Researcher: The target is an AbrB family transcriptional regulator from Eubacteriales, with this sequence: MELHGGETIIFNLGDKKVKWRLSKIDTKLVKIFDENGAYKQMPYDNFMELLEKGHAEVLKNDGEDYID

The starting nanobody, numbered sequentially along its chain, is: EVQLVESGGGVVQPGRSLRLSCAASGFTLSNHAFHWVRQAPGKGLEWIGNIFSDGLKLYNPSLKSLVTISRDDSTNTLYLQMNSLRAEDTAIYYCARGEFPLLFLPDGRGDFDSWGKGTLVTVSS

Computed backbone of the complex, before any changes:
């Protein structure tokens, strides 16, 4: 999966579900905007763990070449 | 009213371990994500890690080998175990409630909706 910025990320943890916008990602840090436009960060490894365990999901709908 | 009260801070020698507690009232821990954050003198906030409502834990990768977060639902208490303490671990340690998997780095105040008053840990020989 290639992530470039601009993707929508769904986080689903427990009984709460949110859609946030990916701003920038590299091998150390994931930067995102929440639903109110507020800036958030998390370590890359933590983001990948959320993806692996199904607590995060990537939606590609931002005008980039889309594979899924 | 939501309250978070940290305890367990104090003066410890380098190389020792310390367990901090965060007593919660006004809500149950199992319904929210909780974080430990620290602020060293003259520095910004540093996120240590969190525990989600379903028990999943995330840690700051630079601290992951030194800390463990746990939760005791029967006493509504959150814990931070810190090992091999160093002088640079001197800080005020806060527990905080976040609405969701919010990770905060020292670039702002963060989106925590409840904070404890903090407990001071001083690592000094």

Modeller: Every structure and every verdict on binding here comes from computation rather than experiment.

Researcher: What happens on changing the binder's serine 53 to leucine, in CDR2?

Modeller: The substitution is predicted to be neutral. Neither version can be placed on the target with confidence, so there are no contacts to compare, and the start remains the running best.

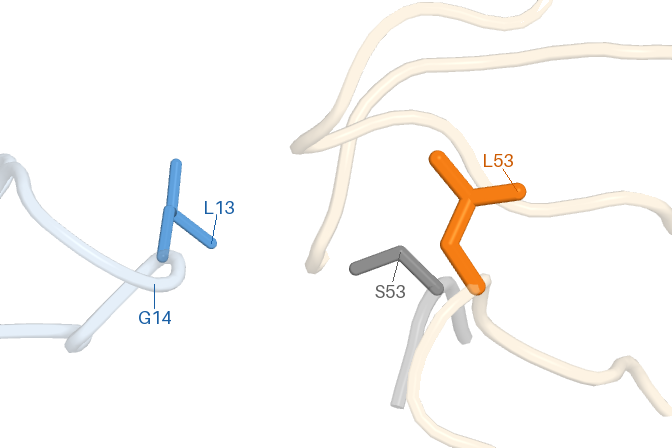
Serine 53 to leucine, with the old side chain in gray, the new one in orange, and target Leu13 and Gly14 in blue. Throughout, dashed lines are the polar contacts of just the one model drawn; the discussion ignores those that don't recur across predictions.

Researcher: And leucine 103 to tyrosine, in CDR3?

Modeller: This mutant ranks about the same and is set aside. It still has no reliable binding mode, so it says little about what the position prefers.

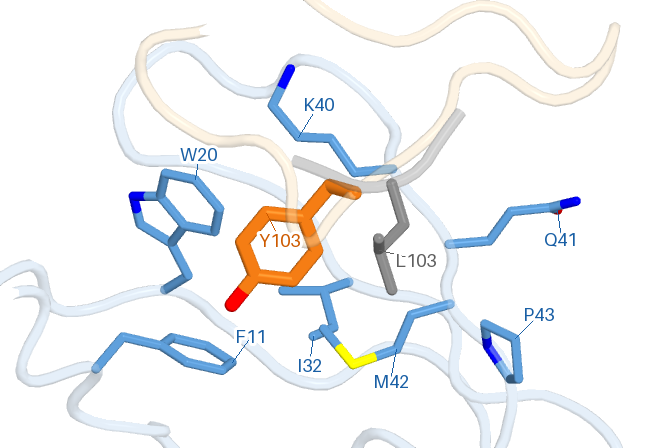
Leucine 103 to tyrosine, with target residues including Trp20, Gln41 and Met42.

Researcher: What about phenylalanine 100 to leucine, also in CDR3?

Modeller: That is predicted to improve binding and becomes the running best. A credible complex now emerges, with binder Leu100 against target Leu13 and Trp20. Both side chains are hydrophobic, but the smaller leucine may fit this nonpolar patch more easily than a rigid ring.

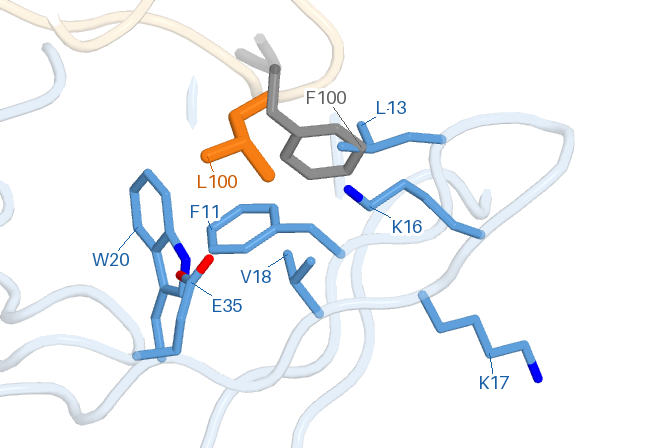
Phenylalanine 100 to leucine, with target residues including Phe11, Leu13 and Trp20.

Researcher: How does leucine 56 to tyrosine fare in CDR2?

Modeller: It ranks worse, so leucine stays. Leu56 rests against target Glu49, Lys53 and His55, whereas the mutant has no dependable placement. The ring may be too bulky there.

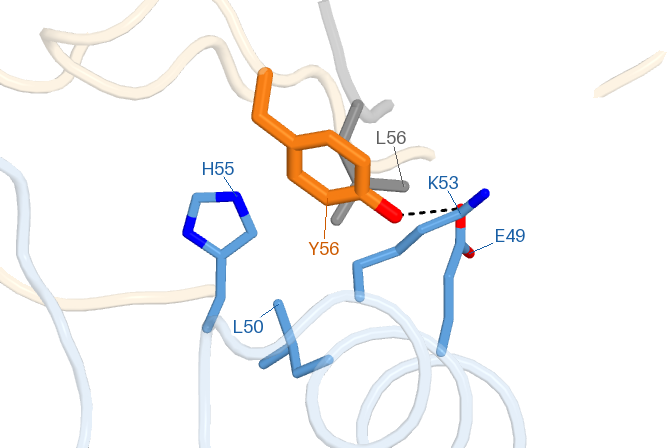
Leucine 56 to tyrosine, with target Glu49, Leu50, Lys53 and His55.

Researcher: And leucine 58 to phenylalanine, in the same loop?

Modeller: It is expected to reduce affinity and is dropped. Leu58 lies along a target helix, touching Asn46, Glu49 and Leu50. With phenylalanine the binding mode becomes uncertain, which suggests limited room against the helix.

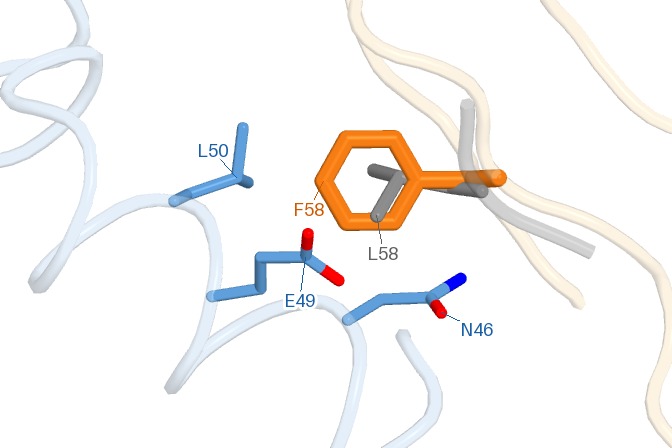
Leucine 58 to phenylalanine, with target Asn46, Glu49 and Leu50.

Researcher: What does glycine 108 to aspartate do in CDR3?

Modeller: It is expected to enhance affinity greatly and is carried forward. Neither residue has a lasting contact with the target, but other parts of the loop shift. Binder Leu105 gains packing with target Tyr39 and Gln41, while binder Phe104 loses its packing with Gln41. Binder Glu99 moves its packing from target Lys16 to Leu13. Aspartate is less flexible than glycine and may favor a better loop shape.

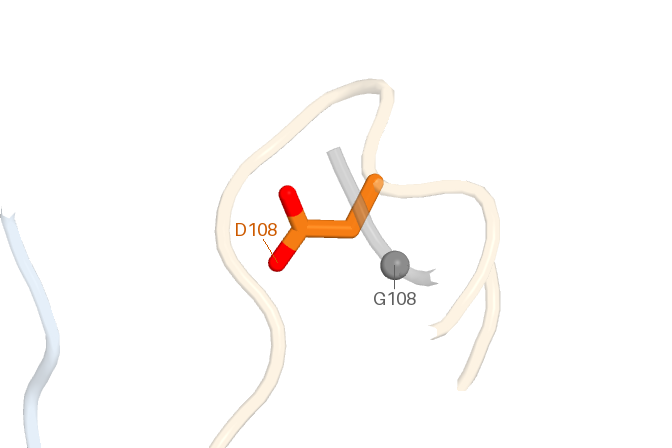
Glycine 108 to aspartate, with no target residue near enough to show.

Researcher: Back in CDR2, what about leucine 56 to aspartate?

Modeller: That is predicted to impair binding, and it is not kept. Aspartate still touches target Lys53 and hydrogen bonds to His55, but loses leucine's packing with Glu49 and His55. Elsewhere, binder Trp47 meets target Asn46, the binder's Lys57 backbone hydrogen bonds to Lys53, and binder Asp111 nears the like-charged target Asp34. The new bonds apparently do not repay the lost nonpolar contact.

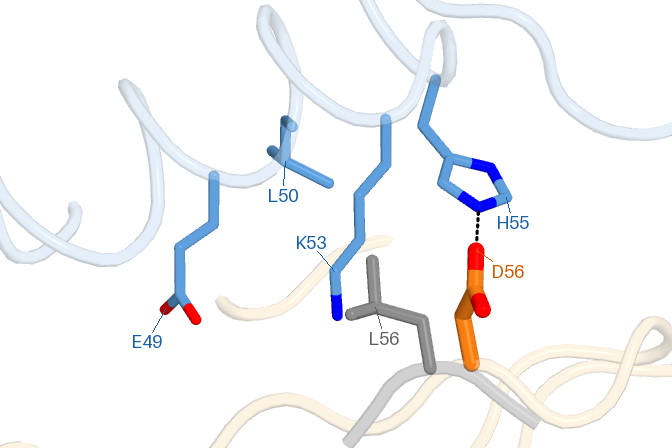
Leucine 56 to aspartate, with target Glu49, Leu50, Lys53 and His55.

Researcher: And its neighbor, lysine 57 to threonine?

Modeller: Predicted affinity is essentially unchanged, so lysine stays. Neither residue engages the target consistently, which fits that result.

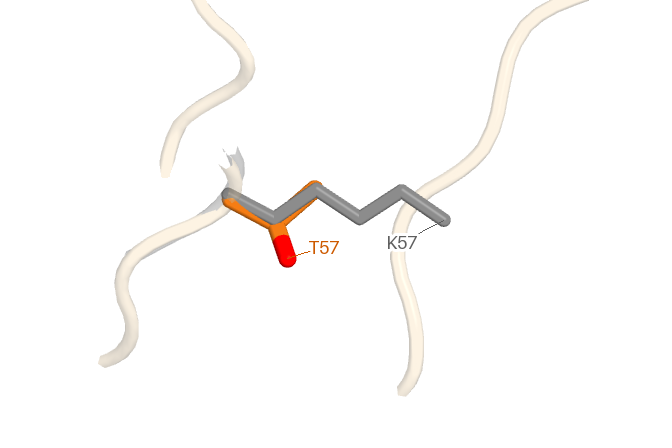
Lysine 57 to threonine, with no target residue close enough to draw.

Researcher: What follows from leucine 105 to aspartate, in CDR3?

Modeller: The mutant is expected to be a far weaker binder and is discarded. Leu105 lies against Tyr39 and Gln41 on a target strand, while aspartate only grazes Tyr39. A short, charged side chain probably cannot cover that surface.

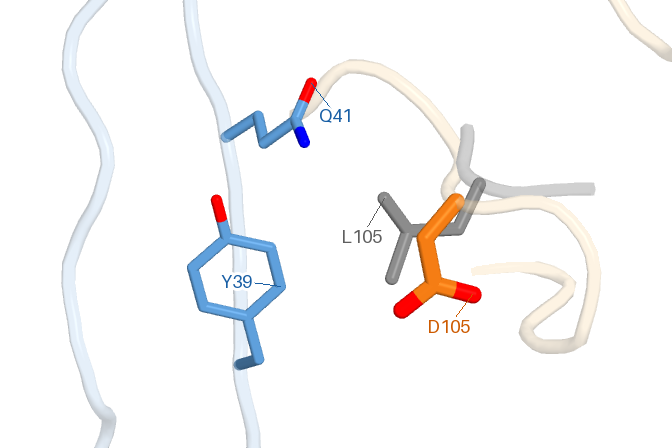
Leucine 105 to aspartate, with target Tyr39 and Gln41.

Researcher: How about glutamate 99 to tryptophan, earlier in that loop?

Modeller: It is predicted to be neutral, and the running best stands. Tryptophan keeps the contact with target Leu13 but gives up glutamate's salt bridge to Lys16. Either the bridge contributes little or the larger ring makes up for it.

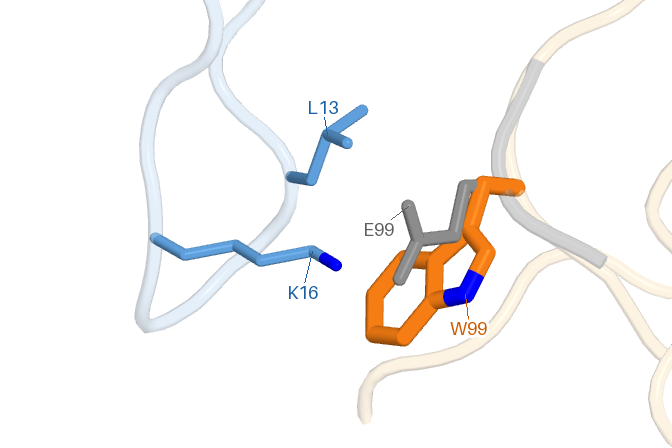
Glutamate 99 to tryptophan, with target Leu13 and Lys16.

Researcher: And phenylalanine 104 to leucine, in CDR3?

Modeller: This substitution is predicted to be beneficial and joins the running best. Phe104 only brushes target Gln41, and leucine makes no persistent contact. The other change brings binder Asp111 near target Asp34, a pairing of like charges, so the contacts do not explain the gain.

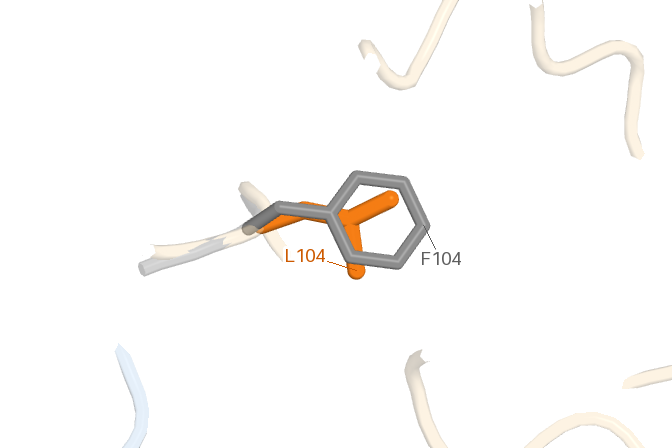
Phenylalanine 104 to leucine, with no target residue near enough to appear.

Researcher: What does leucine 103 to tyrosine do in this background?

Modeller: It ranks about level, so leucine is retained. Both residues form a backbone-to-backbone hydrogen bond with target Gln41 and lie against Gln41, Met42 and Pro43. Tyrosine also reaches target Leu29, with no evident benefit.

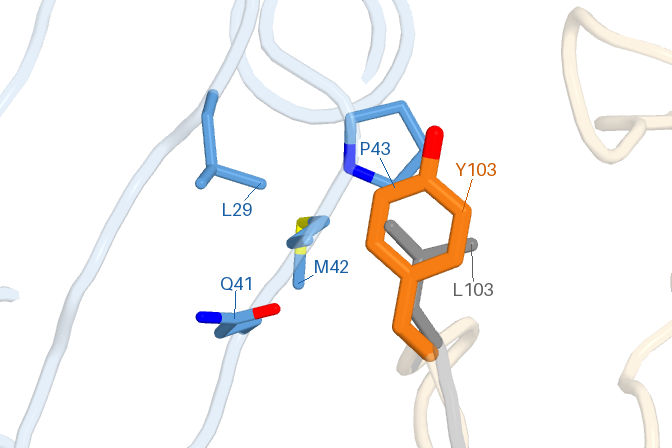
Leucine 103 to tyrosine, with target Leu29, Gln41, Met42 and Pro43.

Researcher: What about glutamate 99 to aspartate?

Modeller: That is predicted to be strongly deleterious, and glutamate stays. Aspartate still touches target Leu13 and forms a salt bridge to Lys16, which glutamate lacks in this background. Binder Leu56 also gains contact with target His55. These contacts leave the loss unexplained, though they show that an added salt bridge need not help.

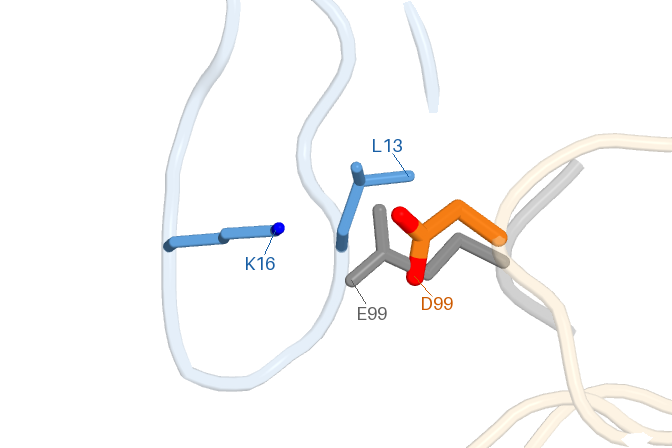
Glutamate 99 to aspartate, with target Leu13 and Lys16.

Researcher: And leucine 100 to glycine?

Modeller: It ranks far worse and is rejected. Leu100 now nestles against target Phe11, Leu13 and Trp20, and without its side chain no convincing complex is predicted. It likely serves as a hydrophobic anchor.

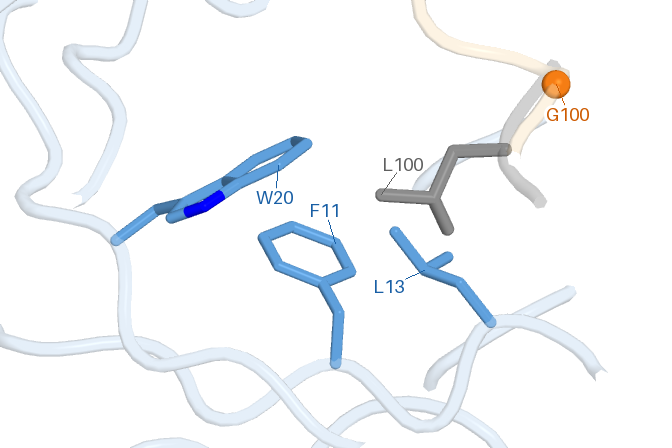
Leucine 100 to glycine, with target Phe11, Leu13 and Trp20.

Researcher: How does aspartate 111 to glutamate fare, further along CDR3?

Modeller: It is expected to reduce affinity, so aspartate remains. Both form a salt bridge with target Lys40, and glutamate even avoids the close approach to target Asp34. The contacts offer no reason for the decline.

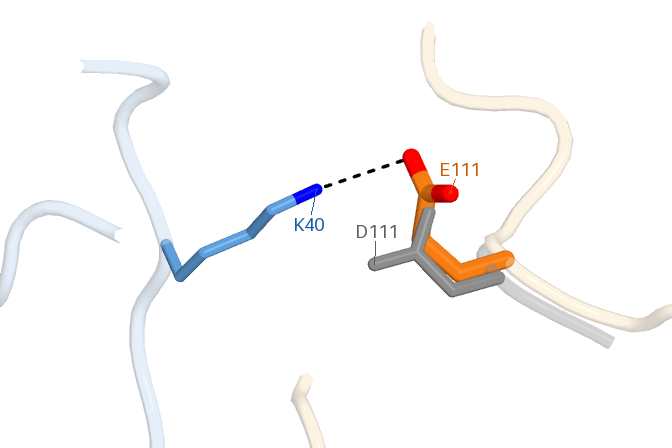
Aspartate 111 to glutamate, with target Lys40.

Researcher: What about leucine 102 to glycine, in the same loop?

Modeller: It is predicted to impair binding severely and is not adopted. Leu102 sits against target Trp20, Lys40 and Met42, whereas glycine just skims Gln41 and Met42. The backbone hydrogen bond to Gln41 passes from binder Leu103 to Leu104, which also picks up Met42, and binder Pro101 replaces Leu100 against target Phe11. This suggests that Leu102 both buries nonpolar surface and holds the loop in register.

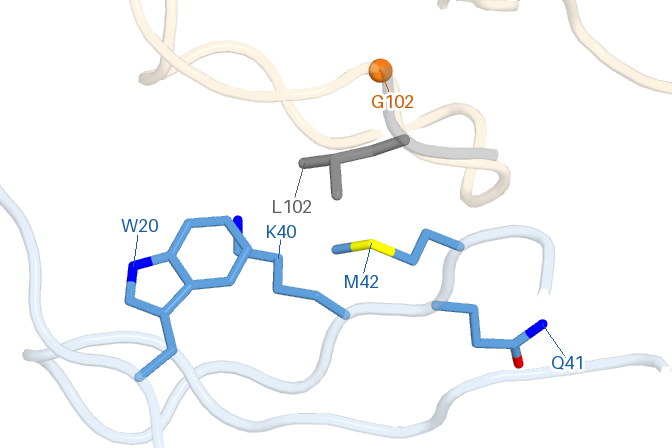
Leucine 102 to glycine, with target Trp20, Lys40, Gln41 and Met42.

Researcher: And leucine 103 to isoleucine?

Modeller: This mutant is expected to be a much weaker binder, so leucine stays. Isoleucine keeps the backbone bond to target Gln41 and the packing with Gln41, Met42 and Pro43, so lost contacts do not account for it. Branching next to the backbone, which leucine and tyrosine both lack, may strain the loop.

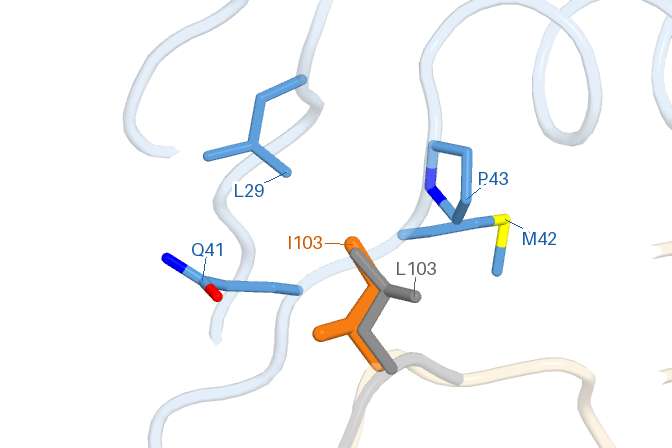
Leucine 103 to isoleucine, with target Leu29, Gln41, Met42 and Pro43.

Researcher: Which design is best overall?

Modeller: It combines phenylalanine 100 to leucine, glycine 108 to aspartate and phenylalanine 104 to leucine. It ranks far better than the start, and its interface is predicted with moderate confidence. Its sequence is: EVQLVESGGGVVQPGRSLRLSCAASGFTLSNHAFHWVRQAPGKGLEWIGNIFSDGLKLYNPSLKSLVTISRDDSTNTLYLQMNSLRAEDTAIYYCARGELPLLLLPDDRGDFDSWGKGTLVTVSS

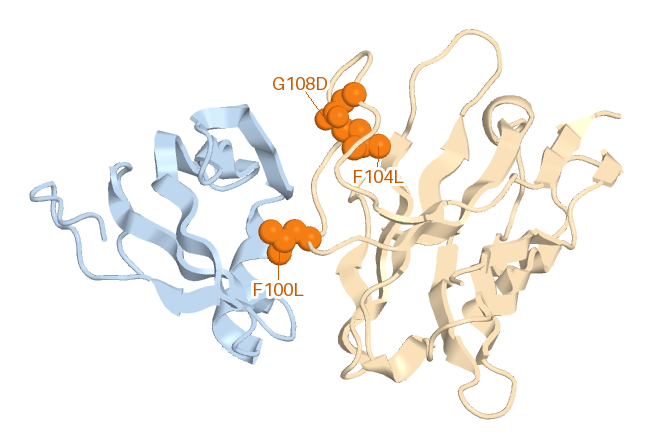
The whole final complex, with the target in pale blue, the binder in pale orange and the side chains that differ from the start as orange spheres.

Researcher: So what does this target want from a binder?

Modeller: The predictions favor a CDR3 that lays hydrophobic side chains over the target's strands. Binder Leu100 covers target Phe11, Leu13 and Trp20, and outranks both phenylalanine and glycine. Binder Leu102 meets target Trp20, Lys40 and Met42, and binder Leu105 meets Tyr39 and Gln41. Position 103 bonds to the backbone of target Gln41 and accepts leucine or tyrosine.

In CDR2, leucines at 56 and 58 are favored against the target helix bearing Asn46 and Lys53. In CDR3, aspartate is preferred to glutamate at 111, opposite target Lys40, and position 99 takes glutamate or tryptophan. Binder Asp108 and Leu104 appear to help indirectly.

The predictions argue against the aromatic residues tried at 56, 58, 100 and 104, glycine at 100, 102 or 108, aspartate at 56, 99 or 105, and isoleucine at 103.